Working Through Edits to a Minibinder Against an LprI-like Domain

The target is a lysozyme inhibitor LprI-like N-terminal domain-containing protein from Legionella: MKFYKTYFLVVFFSIATSLHAEKYQYNGNCKFIGNVENFKHCLDEELVLYDRELNDLYKSYFNNKPSKYLRKAETSWIKFKEDDCDYIAAEVNGGSYYDVIYKACLINKTKVRINDLKRSFFFFGWFKNIKK
The starting binder, a 66-residue minibinder: MRRTYTAAEVERIGSRPLLNGRFEPGRIRAYLRRLVASVPGPAERDEAARLFFSPRERRALRRAAA
Nobody has measured any binding here; every structure and every outcome below is computed, a prediction and not an experiment.

Problem: Three edits go into the starting design together: R50L in helix 3, F53A in the loop after it, and E57F in helix 4. Should I expect them to leave binding to the target intact, or change it?
Solution: Change it, for the worse, by prediction. In the starting design, R50 pairs backbone to backbone with the target's S96, F53 only grazes the target's G94 and G95, and E57 only grazes its N93. With the edits, the model finds no dependable placement on the target. These contacts don't explain why, and the edits can't be told apart. The start remains the running best.

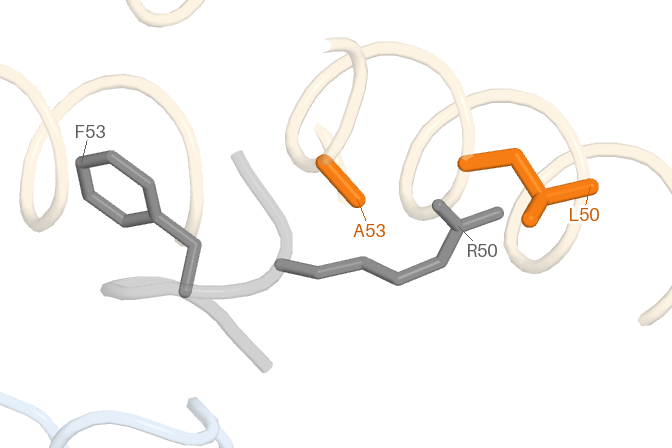
The binder edits R50L and F53A, old side chains gray and new ones orange, with the variant laid onto the earlier design's pose; no target residue is close enough to be drawn. Dashes in these pictures mark polar contacts in a single prediction; only those that persist from model to model count as bonds in the text.

Problem: Now R16E in helix 1 joins F53I in the loop, again on the starting design. Answer with up, down, or flat: how does this variant affect binding?
Solution: Down, as predicted. R16 has no lasting contact with the target beforehand, and F53 has only its light touch on the target's G94 and G95. The variant has no reliable docked position to compare. R16E reverses a charge, which may matter, but the contacts can't show it. The start stays the running best.

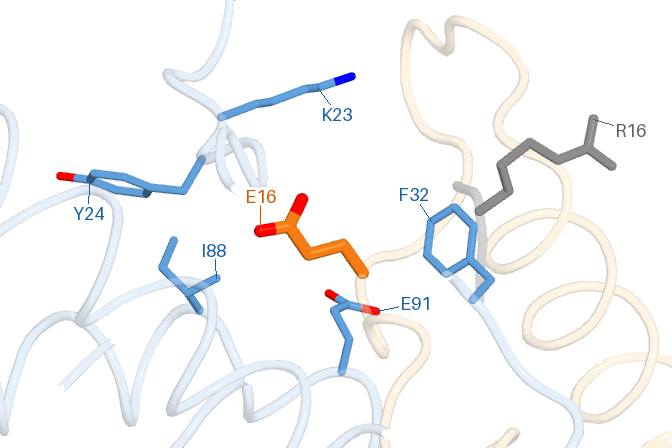
The binder edit R16E, with the variant laid onto the earlier design's pose, near target residues K23, Y24, F32, I88 and E91.

Problem: L19M is a single edit in helix 1 of the starting design. Rate it as positive, negative, or null for affinity.
Solution: Null, most likely, by prediction. L19 pairs backbone to backbone with the target's Y26 and rests against its Y26, F32 and I101. M19 loses that pairing and F32, keeps Y26 and I101, and adds the target's F39 and A104. The likely reason for the even result is that one flexible hydrophobic side chain replaces another of similar size. The edit isn't carried forward.

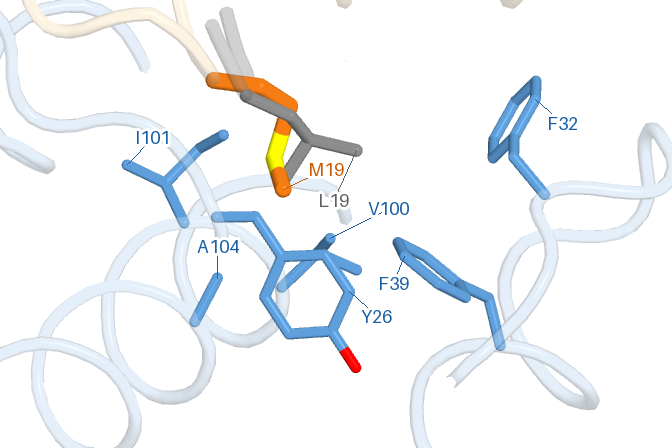
The binder edit L19M, near target residues Y26, F32, F39, V100, I101 and A104.

Problem: The next round pairs E11Y in helix 1 with L61M in helix 4. I'd be much obliged if you could tell me whether this improves the affinity of the binder for the target.
Solution: Yes, predicted affinity improves, and by a wide margin. E11 touches only the target's Y97. Y11 keeps that contact, adds the target's F32, N35 and V36, and its side chain hydrogen-bonds to the backbone of F32. Nearby, S15 gains a hydrogen bond to the target's Y97. Residue 61 has no steady target contact before or after, so Y11 is the likelier source, probably because it offers both an aromatic ring and a polar group. No variant separates the two. The running best now carries Y11 and M61.

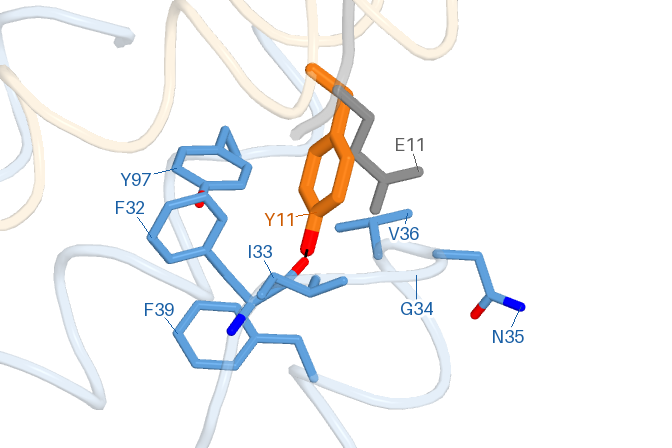
The binder edit E11Y, near target residues F32, I33, G34, N35, V36, F39 and Y97.

Problem: Two helix 1 edits, R12W and S15M, go onto the running best. Should I expect them to leave binding intact, or change it?
Solution: Change it, for the worse, and heavily so by prediction. W12 settles on the target's F32 and I33, where R12 had only grazed F32. M15 reaches the target's F32, F39, Y97 and V100, but S15's hydrogen bond to Y97 is gone. So is the bond from Y11's side chain to the backbone of F32. The likely lesson is that added hydrophobic surface doesn't repay lost polar contacts. The running best is unchanged.

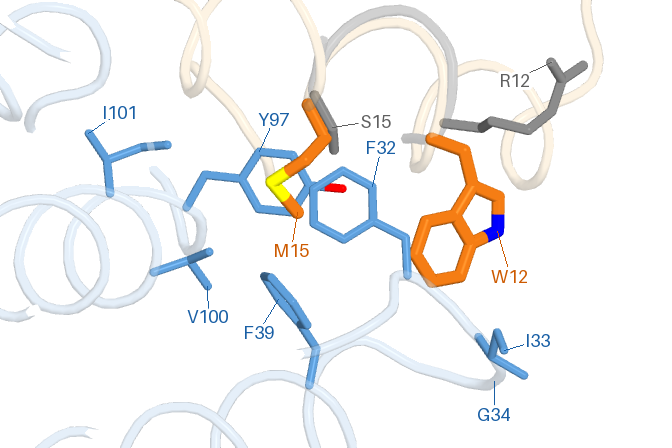
The binder edits S15M and R12W, with the old binder laid onto the new pose, near target residues F32, I33, G34, F39, Y97, V100 and I101.

Problem: L18V in helix 1 and F52L in helix 3 are tried together. Up, down, or flat: how does this variant affect binding?
Solution: Down, a large predicted drop. L18 lies against the target's V92, Y97 and I101, and F52 against its V92 and Y97. The variant has no trustworthy pose. Both edits trim hydrophobic bulk, which probably leaves this patch less well filled, though the share of each is unknown. The running best stands.

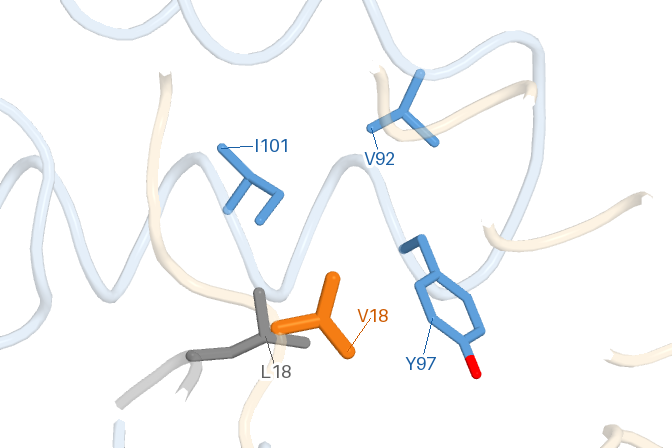
The binder edit L18V, near target residues V92, Y97 and I101.

Problem: F23V is a lone edit in the loop between helices 1 and 2. Rate it as positive, negative, or null for affinity.
Solution: Negative, most likely, and strongly so in the prediction. F23 makes no steady contact with the target, so the contacts don't explain the loss, and V23 gives no settled pose to examine. Perhaps the aromatic ring supports the binder itself. F23 stays in the running best.

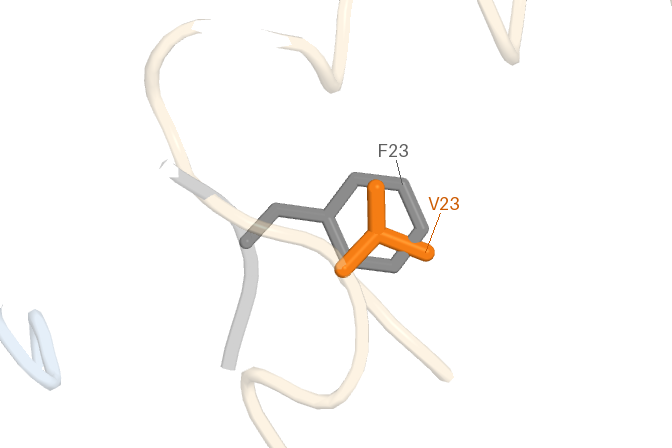
The binder edit F23V, with the variant laid onto the earlier design's pose; no target residue is close enough to be drawn.

Problem: R12E is a single edit in helix 1. I'd be much obliged if you could tell me whether it improves affinity.
Solution: Yes, affinity is predicted to improve. R12 only brushes the target's F32. E12 sits against the target's I33, and its side chain hydrogen-bonds to the backbone of G34. That new polar contact is the probable reason. E12 joins the running best.

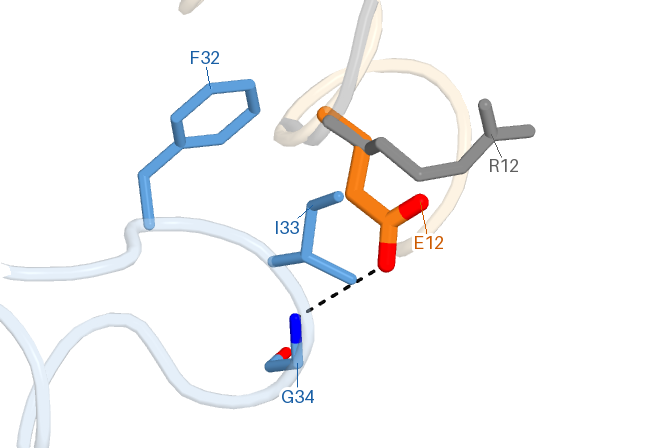
The binder edit R12E, near target residues F32, I33 and G34.

Problem: Neighbors in helix 1 change together: L18V and L19Y. Should I expect binding to stay intact, or change?
Solution: Change, for the worse, by a large predicted margin. L18 covers the target's V92, Y97 and I101. L19 covers its Y26, F32, F39 and I101 and pairs with the backbone of Y26. No firm pose survives the edits. One side chain becomes smaller and the other larger and more polar, so a poorer fit is plausible, but the round can't say which edit does the harm. The running best is kept.

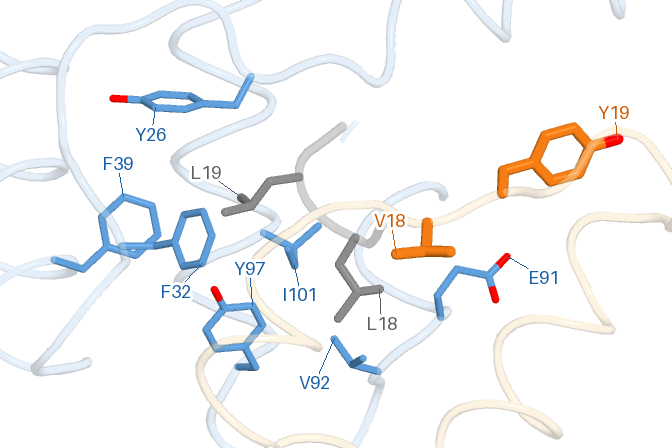
The binder edits L19Y and L18V, with the variant laid onto the earlier design's pose, near target residues Y26, F32, F39, E91, V92, Y97 and I101.

Problem: S15T and L19M, both in helix 1, come next. Up, down, or flat?
Solution: Down, far down by prediction. T15 keeps the hydrogen bond to the target's Y97 but loses F32. M19 keeps only Y26 of its side-chain contacts, giving up F32, F39 and I101, and its backbone now bonds to the target's Q25. Y11's bond to the backbone of F32 also goes. Lost hydrophobic contact probably contributes. L19M alone was neutral on the starting design, so the partner edit or the changed surroundings must matter. The running best is unchanged.

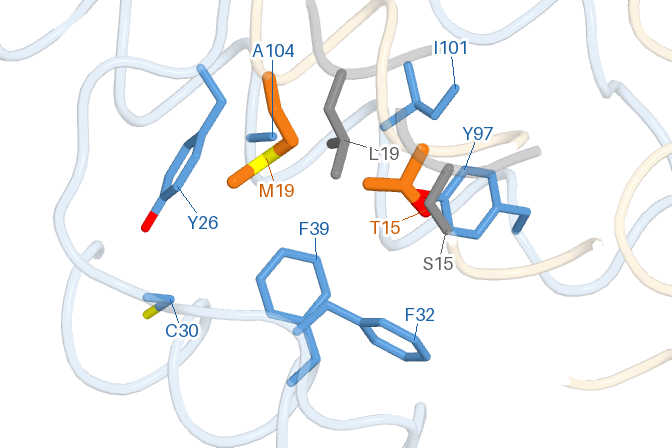
The binder edits L19M and S15T, near target residues Y26, C30, F32, F39, Y97, I101 and A104.

Problem: Two loop edits, F23Y and F53L, are made together. Rate them as positive, negative, or null for affinity.
Solution: Positive, most likely, by prediction. Y23 now touches the target's E91, which F23 did not. L53 grazes the target's G94 and G95 just as F53 did. R29 and R58 gain side-chain hydrogen bonds to the backbones of the target's N93 and G94, while F52 loses V92. Tyrosine keeps the ring and adds a polar group, which may help beside E91, but F53L isn't ruled out. Y23 and L53 enter the running best.

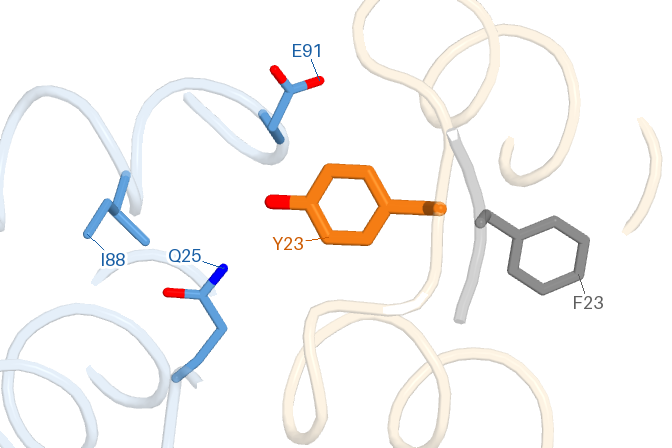
The binder edit F23Y, near target residues Q25, I88 and E91.

Problem: Three edits arrive at once: N20E in helix 1, R29K in helix 2 and R50E in helix 3. I'd be much obliged if you could tell me whether they improve affinity.
Solution: Yes, affinity improves in the prediction. E20 still only skims the target's Y24 and Q25. K29 gives up R29's hydrogen bonds to the backbones of E91 and N93 and rests on the target's V92 instead. E50 keeps the backbone pairing with the target's S96 and gains a further hydrogen bond from its own backbone. These mixed changes don't clearly explain the gain, and no edit can claim it. E20, K29 and E50 are all carried forward.

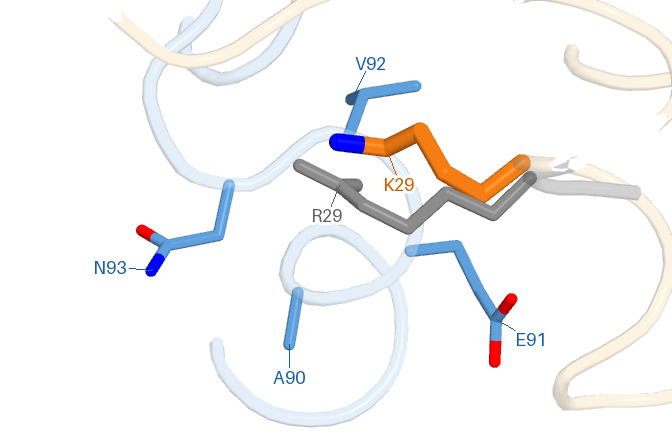
The binder edit R29K, near target residues A90, E91, V92 and N93.

Problem: E12D and L19A in helix 1 are combined with E50R in helix 3. Should I expect binding to stay intact, or change?
Solution: Change, for the worse, with a large predicted loss. E12 had held the target's I33 and the backbone of G34, L19 its Y26, F32 and F39, and E50 its S96. The variant has no dependable pose. L19A removes most of a hydrophobic side chain, a plausible cause, but the three edits aren't separated. The running best stands.

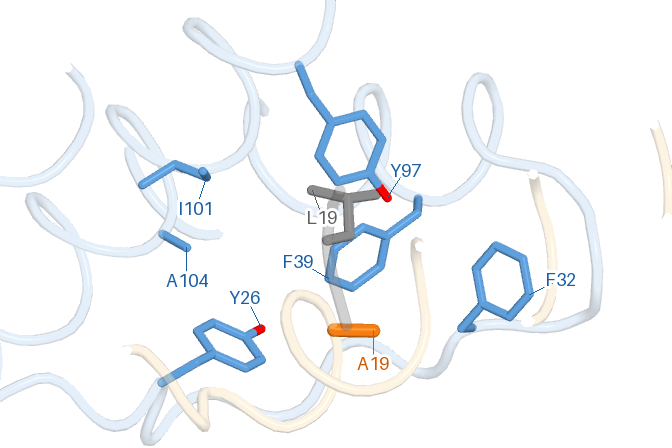
The binder edit L19A, near target residues Y26, F32, F39, Y97, I101 and A104.

Problem: L18F in helix 1, P25V in the first loop and S54Y in the loop after helix 3 go in together. Up, down, or flat?
Solution: Down, by a wide predicted margin. F18 keeps the target's V92, Y97 and I101 and adds E91. Y54 keeps G94 and adds N93, while V25 grazes E91 as P25 did. Yet Y23 loses the target's E91, and so does the backbone hydrogen bond of G26. The added bulk may disturb that loop, but the contacts don't account for so large a drop. The running best is unchanged.

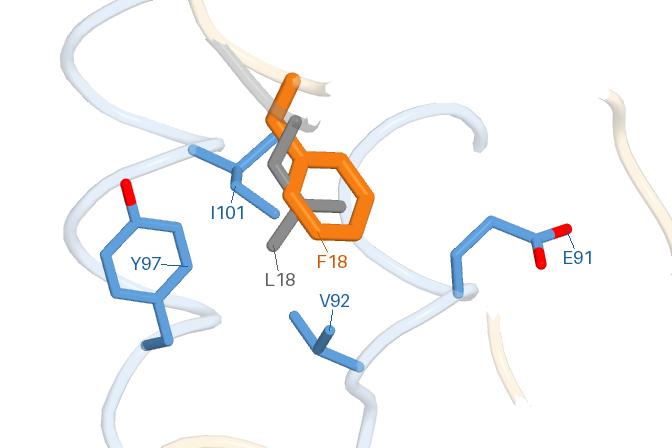
The binder edit L18F, near target residues E91, V92, Y97 and I101.

Problem: F52I is a single edit in helix 3. Rate it as positive, negative, or null for affinity.
Solution: Negative, most likely, and strongly by prediction. F52 rests on the target's Y97; I52 loses it and touches V92 instead. The whole pose shifts, and Y11's side chain loses its bond to the backbone of F32. The missing aromatic ring is a likely reason. F52 stays.

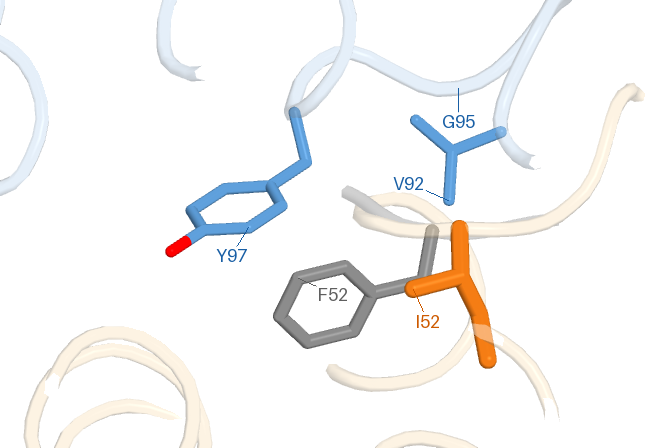
The binder edit F52I, near target residues V92, G95 and Y97.

Problem: Y11I in helix 1 is paired with E50Q in helix 3. I'd be much obliged if you could tell me whether this improves affinity.
Solution: No, predicted affinity drops, and sharply. I11 keeps the target's F32 but loses N35, V36, Y97 and the side-chain hydrogen bond to the backbone of F32. Q50 keeps the backbone pairing with S96 but not the extra bond. E12 also loses I33 and G34. Isoleucine has no polar group to replace tyrosine's, which probably hurts, though E50Q may share the blame. The running best is kept.

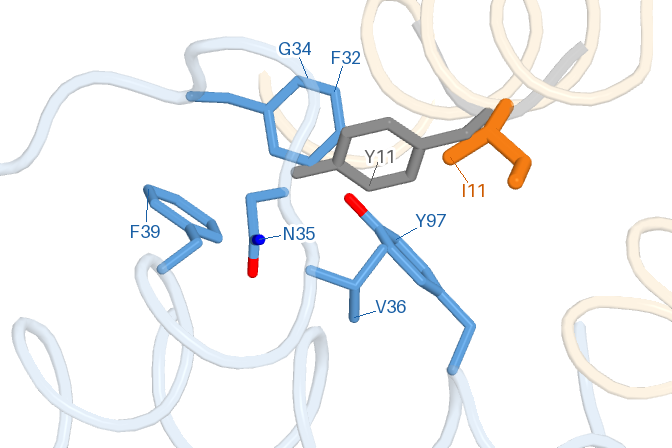
The binder edit Y11I, near target residues F32, G34, N35, V36, F39 and Y97.

The overall best is the running best left by the N20E, R29K and R50E round. It also carries E11Y, L61M, R12E, F23Y and F53L, and is predicted to bind far better than the start: MRRTYTAAEVYEIGSRPLLEGRYEPGRIKAYLRRLVASVPGPAERDEAAELFLSPRERRAMRRAAA

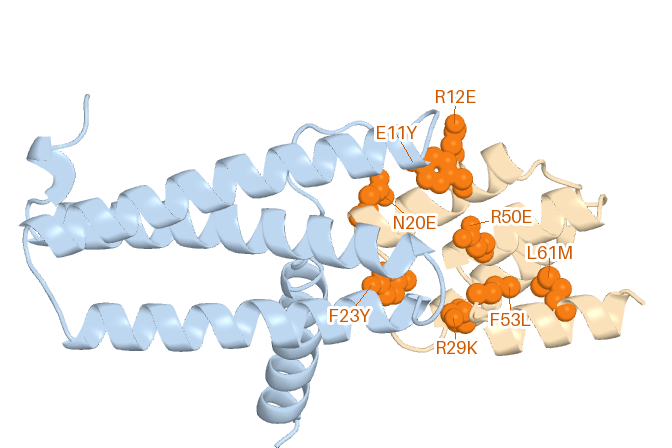
The whole final complex, with the target pale blue, the binder pale orange, and the side chains that differ from the start as orange spheres.

What does this target want from a binder? The predictions favor a helix 1 that mixes hydrophobic and polar side chains. Position 11 appears to suit tyrosine, which reaches the target's F32, N35, V36 and Y97. Position 12 suits glutamate, the clearest case, since R12E gained on its own. Position 15 seems to want a small polar residue: serine bonds to the target's Y97, and both replacements lost, though always in company. Leucine is the safest choice at 18 and 19. Valine and phenylalanine at 18, and tyrosine and alanine at 19, appear only in losing combinations, while methionine at 19 was neutral alone and lost with S15T.

Elsewhere, keep an aromatic residue at 23 and phenylalanine at 52; F23V and F52I each lost heavily alone. Position 50 meets the target's S96 through its backbone. Glutamate there belongs to the best design, but its own effect is unproven, as are those of K29, E20, L53 and M61.

Avoid trimming the hydrophobic side chains that face the target's V92, Y97 and I101, and avoid trading the polar contacts near F32 and Y97 for extra greasy surface. Above all, the predictions favor keeping the contacts that already work while adding new ones.